The target is a bacterial MntA family adenylyltransferase antitoxin from Lysinibacillus: MQRNWQKVVVEKLATAVKPAFVIVFGYYARGSAREDSDLDIAYFADKPLSSYERFLLAGEIAQACNVDIDLVDMKTVDTVFAAQIFSSGMVIDR

The starting binder is a 114-residue nanobody: QVQLVESGGGLVQAGGSLRLSCAASGSISGFRYMGWYRQAPGKQRELVAAIKSNGETVYADSVKGRFTLSRDNAKNTVYLQMNSLKPEDTAVYYCNVRLREDYWGQGTQVTVSS

Modelled complex:
């Protein structure tokens, strides 16, 4: 995985959607990530992306970071999932 | 190393159907994304459809409702059912799988005649 992956994630998202915040969740936020673990990223932004556009953006970030990316738009998640992301996630951009 | 075996391309009349298959194998089992891209002469390669390991699918607007992507996890195989084919669907179709990086098949030609 790219050593500066947090900076890369933040920069790519800033260019694409200018998010209000970015949260790492899942195994990377818990400190239990392995070499083959996905990097789970949630963002909140006013600019909408379709699922198709978000998939392409996730692929772009994955190439840049050399890691599998799961990219989640906070506007599309239900309350339970949102609560899990907020309670266990690590904010990497505000 | 990842090996991709594509099949199912060919020549078909407009309104017809084709089913593409792509089997992935190698030292890496399980892929986060599997799917299909296509490239028509003089155009950039574009995403047609992809499926995540959790079953989430995405489709290009131009194929939505006509193409169906499915995945057989036991065989590490993805299928693209292409119905109501149009001449505009003519392209080389490339199987794509992603782990840390993209892996590509050699491509299979799909030609839709009017």
């Amino acid at each position: 995985m790219q050593r500066n992956w947090q900076k890369v994630v933040v920069e790519k998202l800033a260019t694409a959607v200018k998010p209000a915040f970015v949260i790492v969740f899942g195994y990377y936020a818990r400190g239990s990530a392995r070499e083959d673990s996905d990097l789970d990223i949630a963002y909140f932004a006013d600019k909408p992306l379709s699922s198709y556009e978000r998939f392409l953006l996730a692929g772009e970030i994955a190439q840049a970071c050399n890691v599998d990316i799961d990219l989640v738009d906070m506007k599309t998640v239900d309350t339970v999932f949102a609560a899990q992301i907020f309670s266990s996630g690590m904010v990497i951009d505000r | 190393q990842v090996q991709l075996v594509e099949s199912g391309g060919g020549l078909v009349q407009a309104g017809g159907s084709l089913r593409l298959s792509c089997a992935a194998s190698g030292s890496i089992s399980g892929f986060r994304y599997m799917g299909w891209y296509r490239q028509a002469p003089g155009k950039q390669r574009e995403l047609v459809a992809a499926i995540k390991s959790n079953g989430e699918t995405v489709y290009a607007d131009s194929v939505k409702g006509r193409f169906t992507l499915s995945r057989d996890n036991a065989k590490n195989t993805v299928y693209l059912q292409m119905n109501s084919l149009k001449p505009e669907d003519t392209a080389v179709y490339y199987c794509n799988v992603r782990l840390r990086e993209d892996y590509w098949g050699q491509g299979t030609q799909v030609t839709v005649s009017s």

The target site pairs a helical patch (S51, Y52, R54, F55 and L56) with acidic residues in loops (D36, D38 and D68) and on a strand (D70). Numbering runs sequentially along each chain, without an antibody scheme. All structures and outcomes here come from computation, and none from measurement. Each round alters the running best, and only changes predicted to improve it carry forward.

## Round 1: Y59

Problem: Binder Y59, in CDR2, only grazes target Y52. What does Y59→N do?

Solution: Predicted affinity falls, and the nanobody can no longer be placed with confidence. So faint a contact does not explain the loss, though the ring may help support CDR2.

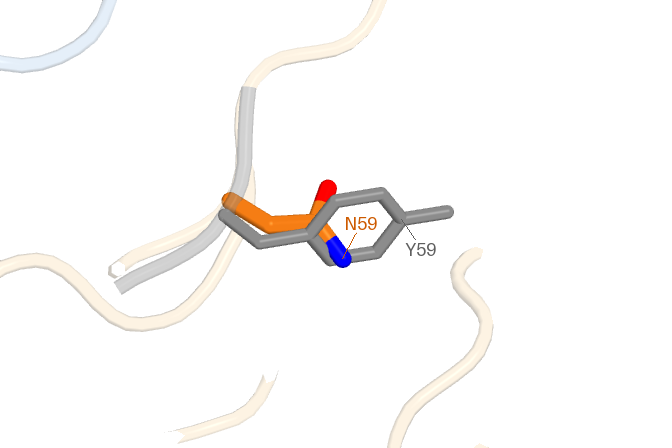
Binder Y59→N, with the old side chain gray and the new one orange; target residues, blue in close-ups, are too distant to appear here. In every panel, a dashed line is a polar contact in that particular model; the description keeps to bonds found in a majority of the models.

## Round 2: D102

Problem: In CDR3, binder D102 brushes target Q63. How does an aromatic replacement, D102→Y, fare?

Solution: It is predicted to be tolerated, with no clear gain, so D102 stays. The tyrosine hydrogen-bonds to the backbone of target G59, which suggests that an extra bond need not bring a net benefit.

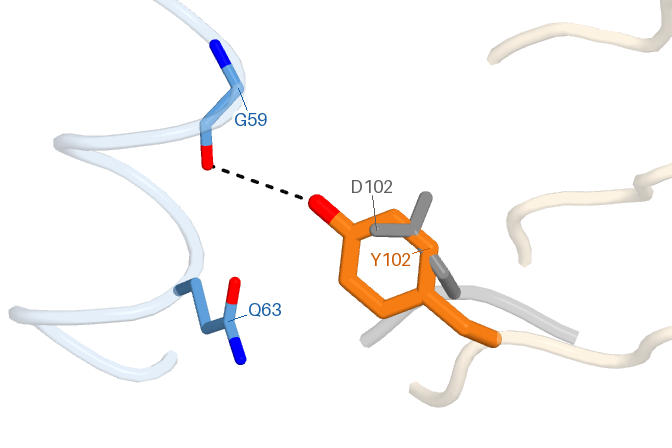
Binder D102→Y beside target G59 and Q63.

## Round 3: R100

Problem: Binder R100, in CDR3, rests against target N66. What happens when R100→Q removes its charge?

Solution: The change is predicted to be harmful, and no reliable binding arrangement emerges. Arginine may suit the acidic surroundings even without a steady salt bridge.

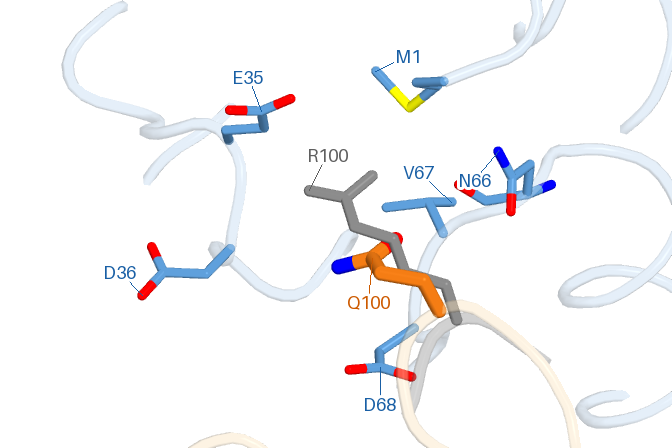
Binder R100→Q overlaid on the earlier pose, near target E35, D36, N66 and D68.

## Round 4: V58, Y59 and R98

Problem: In the binder's CDR2, V58 lies against target S51 and F55, and Y59 grazes target Y52. Its CDR3 residue R98 just reaches target D68. What follows from V58→I, Y59→D and R98→Y together?

Solution: Predicted affinity drops, leaving the binder's placement uncertain. Added bulk and a more negative charge are both plausible causes, but no single change can be blamed.

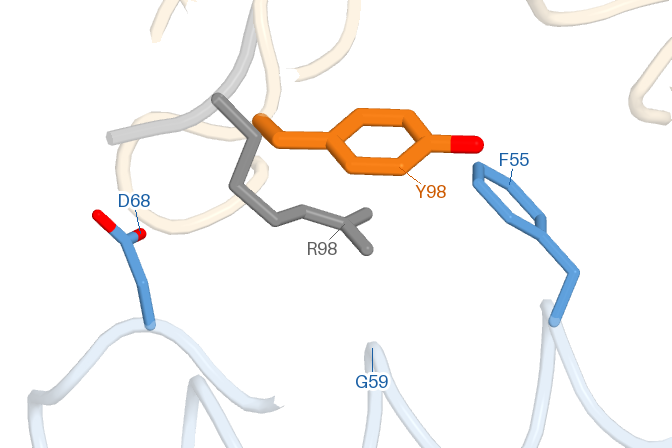
Binder R98→Y overlaid on the earlier pose, with target F55, G59 and D68.

## Round 5: R98

Problem: Binder R98 makes only glancing contact with target D68. What should we expect from R98→S alone?

Solution: This is predicted to be severely damaging, and the model settles on no convincing complex. Serine probably lacks the reach and charge to engage the aspartate. A faint contact can be a poor guide to a residue's importance.

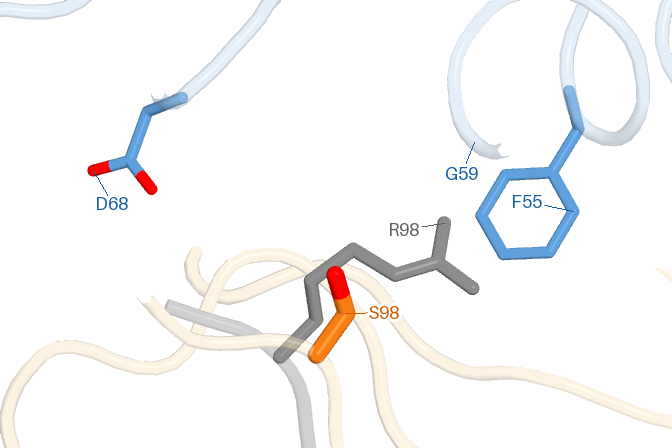
Binder R98→S with target F55, G59 and D68.

## Round 6: V58

Problem: Binder V58 meets target S51 and F55. How does the patch respond to the aromatic ring of V58→Y?

Solution: Predicted affinity falls, with no dependable pose to inspect. Aromatic rings can pack well together, but tyrosine may need more room than this position offers.

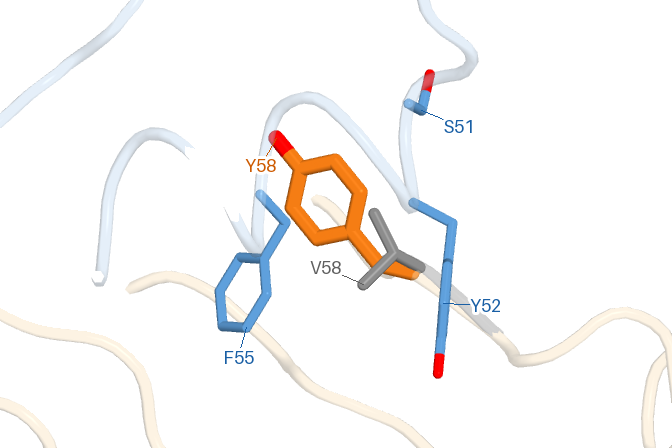
Binder V58→Y overlaid on the earlier pose, against target S51, Y52 and F55.

## Round 7: T57

Problem: Binder T57, in CDR2, has no consistent contact with the target. What, if anything, comes of T57→I?

Solution: Predicted affinity rises, and I57 joins the running best. Isoleucine makes no steady contact either, but the pose shifts and binder R32 gains a salt bridge to target D68. The benefit seems indirect, perhaps arising from how CDR2 sits.

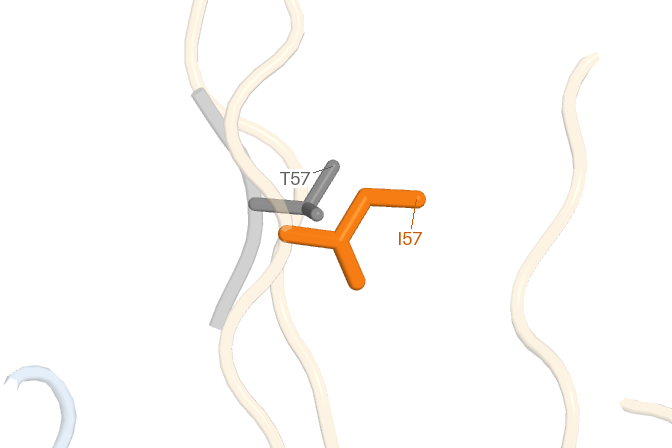
Binder T57→I, with no target residue near enough to draw.

## Round 8: V58

Problem: In the shifted pose, binder V58 touches target S51, Y52 and F55. What is the effect of trimming it with V58→A?

Solution: The change is predicted to be very harmful, and the binding geometry becomes unclear. With its present neighbors, valine probably supplies packing that a lone methyl group cannot replace.

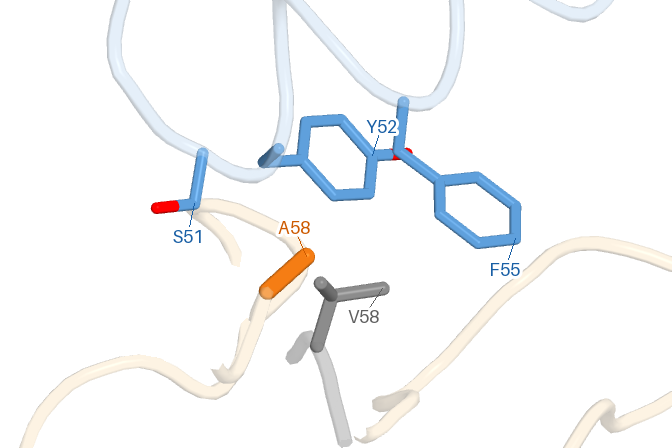
Binder V58→A beside target S51, Y52 and F55.

## Round 9: A50

Problem: Binder A50, in CDR2, sits against target F55. How does the long, charged side chain of A50→R fare?

Solution: Predicted affinity falls steeply, and no trustworthy pose remains. Arginine likely crowds the phenylalanine and brings charge into a nonpolar contact.

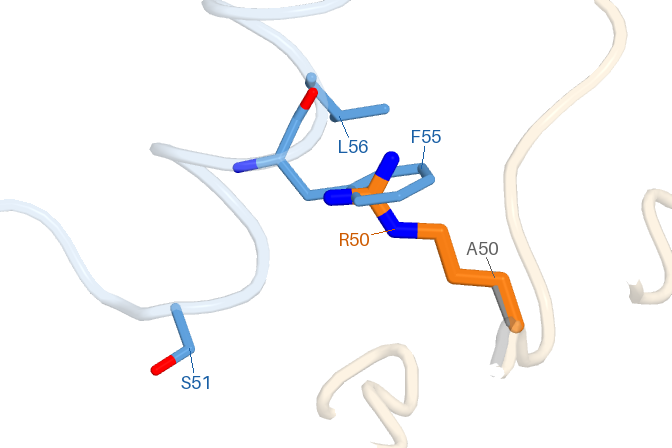
Binder A50→R overlaid on the earlier pose, with target S51, F55 and L56.

## Round 10: Y33, E56 and R98

Problem: Binder Y33, in CDR1, leans on target F55, and binder E56, in CDR2, skims target S51. Binder R98 now forms a salt bridge with target D68. What do Y33→T, E56→K and R98→S do together?

Solution: They are predicted to be strongly damaging, with the complex poorly defined. R98→S was costly alone in an earlier design and may suffice here, so the effects of the other two remain unknown.

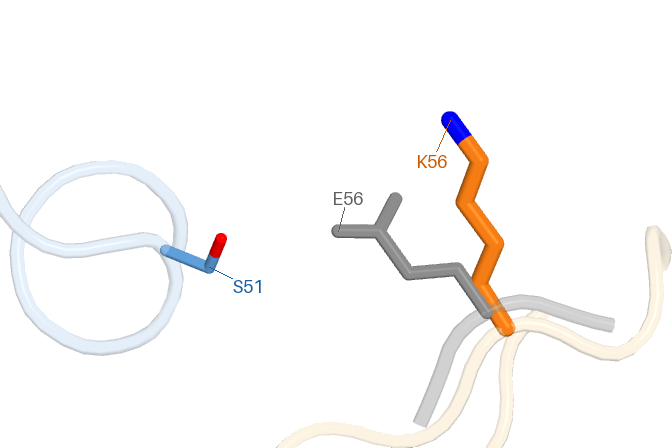
Binder E56→K overlaid on the earlier pose, near target S51.

## Round 11: V58

Problem: Binder V58 nestles against target S51, Y52 and F55. What about V58→L, which stays hydrophobic and adds one carbon?

Solution: Predicted affinity drops sharply, and the binder finds no secure placement. Leucine branches farther from the backbone than valine, so shape appears to matter beyond hydrophobicity.

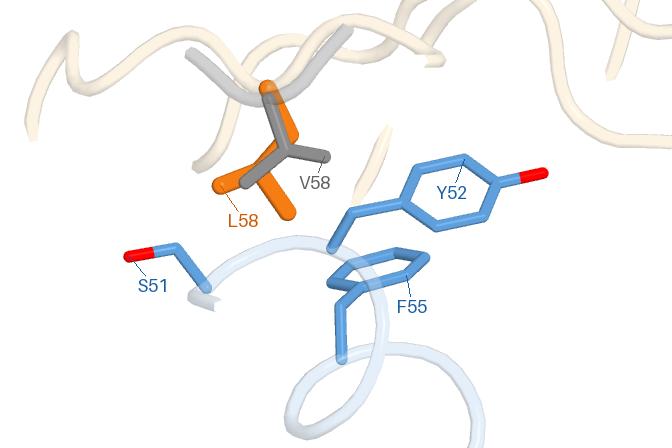
Binder V58→L overlaid on the earlier pose, beside target S51, Y52 and F55.

## Round 12: V58

Problem: V58→F puts a nonpolar ring where the binder's valine meets target S51, Y52 and F55. Which way does the prediction move?

Solution: The change is predicted to be highly damaging, and its contacts cannot be read reliably. Since tyrosine also lost ground, the bulk of the ring is a likelier cause than tyrosine's hydroxyl.

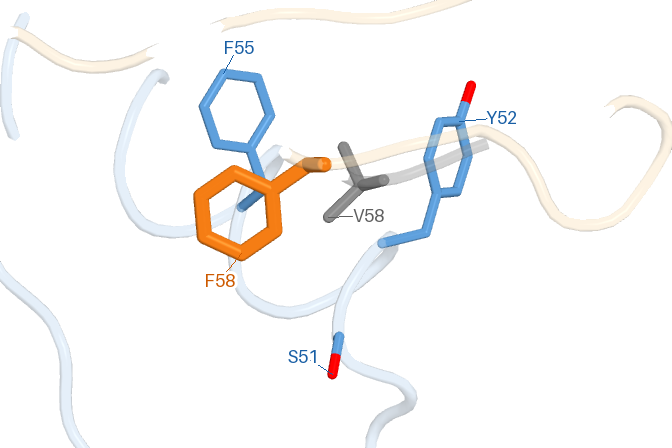
Binder V58→F with target S51, Y52 and F55.

## Round 13: R32

Problem: Binder R32, in CDR1, forms salt bridges with target D38 and D68, presses against the latter, and hydrogen-bonds to the backbone of target D36. What does R32→K do?

Solution: It is predicted to be advantageous, and K32 enters the running best. Lysine lies against target D38 and keeps that salt bridge, while the other contacts disappear. The contacts alone do not explain the gain, although a smaller charged tip may fit more easily.

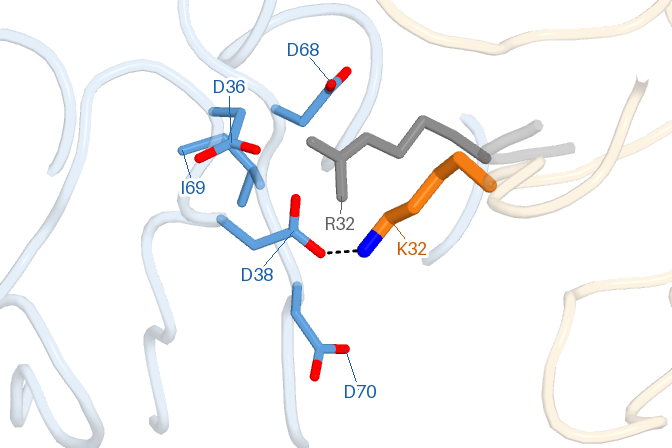
Binder R32→K among target D36, D38, D68 and D70.

## Round 14: E56

Problem: Binder E56 only lightly touches target S51. What happens when E56→R reverses its charge?

Solution: Predicted affinity falls a long way, and the pose is left in doubt. Target R54 is nearby, so the change may turn attraction into repulsion.

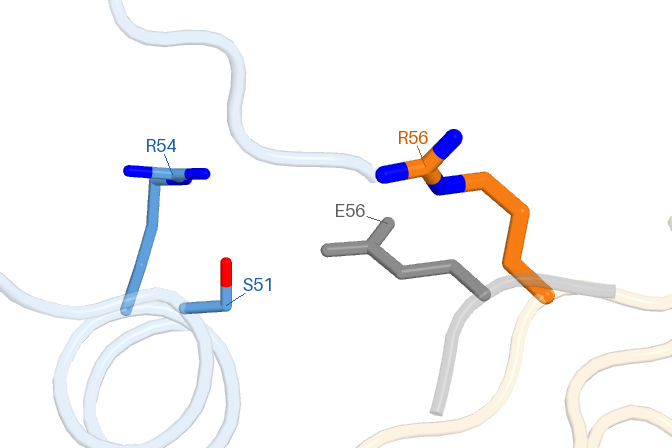
Binder E56→R near target S51 and R54.

## Round 15: V58, Y59 and R100

Problem: Binder V58 contacts target S51, Y52 and F55, binder Y59 grazes target Y52, and binder R100 now brushes target E35 and D36. How do V58→S, Y59→F and R100→N fare?

Solution: The set is predicted to be very harmful and yields no clear binding mode. Lost nonpolar packing or lost positive charge could be responsible, but this round cannot separate the changes.

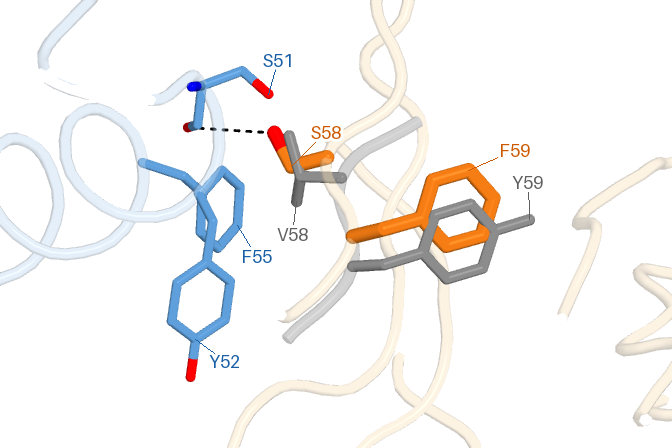
Binder V58→S and Y59→F with target S51, Y52 and F55.

## Round 16: Y33, R98 and L99

Problem: Binder Y33 rests on target F55. Binder R98 pairs with target D68, which the neighboring binder L99 scarcely reaches. What results from Y33→K, R98→N and L99→M?

Solution: Predicted affinity plunges, and the nanobody has no well-defined position. Giving up an aromatic contact and a salt bridge together is a plausible cause, with each change's share unresolved.

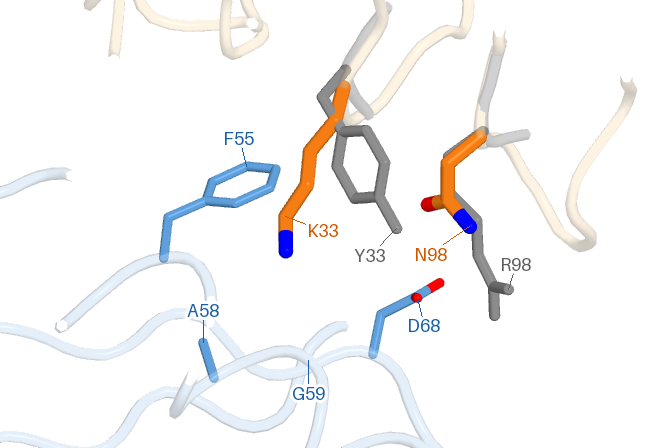
Binder Y33→K and R98→N overlaid on the earlier pose, with target F55, A58, G59 and D68.

## Round 17: V58, Y59 and R98

Problem: Binder V58 still meets target S51, Y52 and F55, binder Y59 skims target Y52, and binder R98 bridges to target D68. What do V58→A, Y59→Q and R98→H do in combination?

Solution: They are predicted to be helpful, and all three pass into the running best. Binder A58 touches target F55, binder Q59 grazes target Y52, and binder H98 lies against target D68 and hydrogen-bonds to it. Elsewhere, binder K32 and K52 pick up salt bridges to target D68 and D70, respectively, and binder E56 gains a hydrogen bond to target S51.

Recall that V58→A alone was predicted to be very harmful. Its companions, or the K32 acquired since, may allow a fit in which polar contacts repay the lost packing. The credit belongs to the combination.

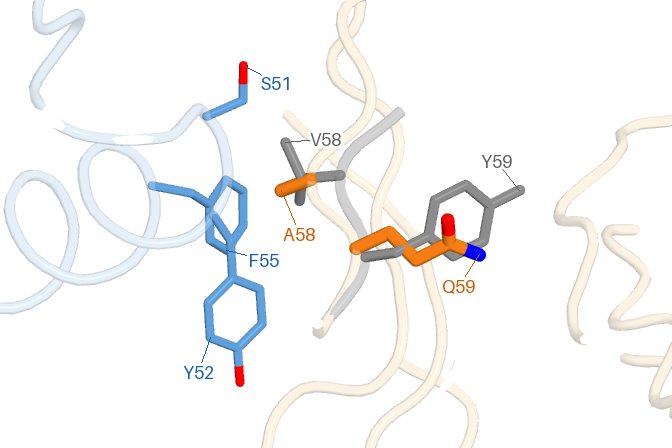
Binder V58→A and Y59→Q beside target S51, Y52 and F55.

## Round 18: E56, A58 and Q59

Problem: Binder E56 has a hydrogen bond to target S51 and a salt bridge to target R54. Binder A58 meets target F55, and binder Q59 brushes target Y52. Where do E56→S, A58→M and Q59→I lead?

Solution: Predicted affinity falls heavily, with no credible pose. Serine cannot keep the salt bridge and methionine may crowd the helix, though neither effect is isolated.

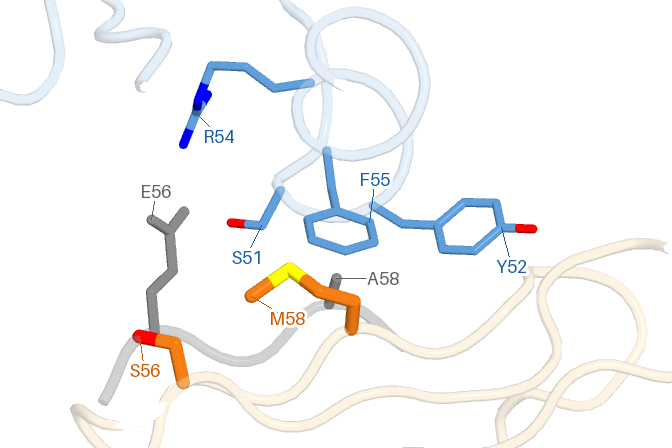
Binder A58→M and E56→S with target S51, Y52, R54 and F55.

## What the predictions favor

The overall best design comes from round 17: QVQLVESGGGLVQAGGSLRLSCAASGSISGFKYMGWYRQAPGKQRELVAAIKSNGEIAQADSVKGRFTLSRDNAKNTVYLQMNSLKPEDTAVYYCNVHLREDYWGQGTQVTVSS

It carries R32→K, T57→I, V58→A, Y59→Q and R98→H. Its predicted binding is far better than that of the starting nanobody, although confidence in the modelled interface is only moderate.

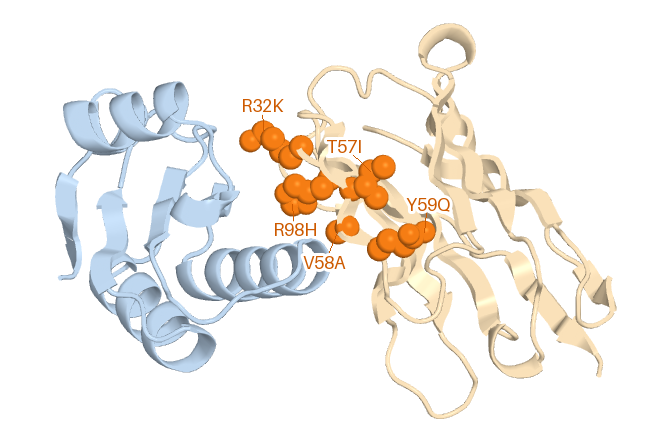
The final complex, with the target pale blue, the binder pale orange and side chains that differ from the start as orange spheres.

At the helix, the predictions favor closely fitted nonpolar packing. Binder Y33, L47, A50, K52 and A58 gather around target F55. Binder framework residues L47 and A60 cover target Y52, and L47 adds a backbone hydrogen bond with that residue and contact with target L56. Binder positions 50 and 58 do best with compact side chains: alanine at 50, and valine at 58 or, in the final combination, alanine.

Around this core, the predictions favor locally matched charges and hydrogen bonds. Binder K32 pairs with target D38 and D68, binder K52 with target D70, and binder R100 with target D36. Binder position 98 suits a residue able to engage target D68, either arginine or, in the final combination, histidine. Binder E56 supplies negative charge opposite target R54, while binder I57 appears to help indirectly.

The changes to avoid in the binder, by these predictions, are added bulk at 50 or 58, positive charge at 56, a very short side chain at 98 and loss of charge at 100.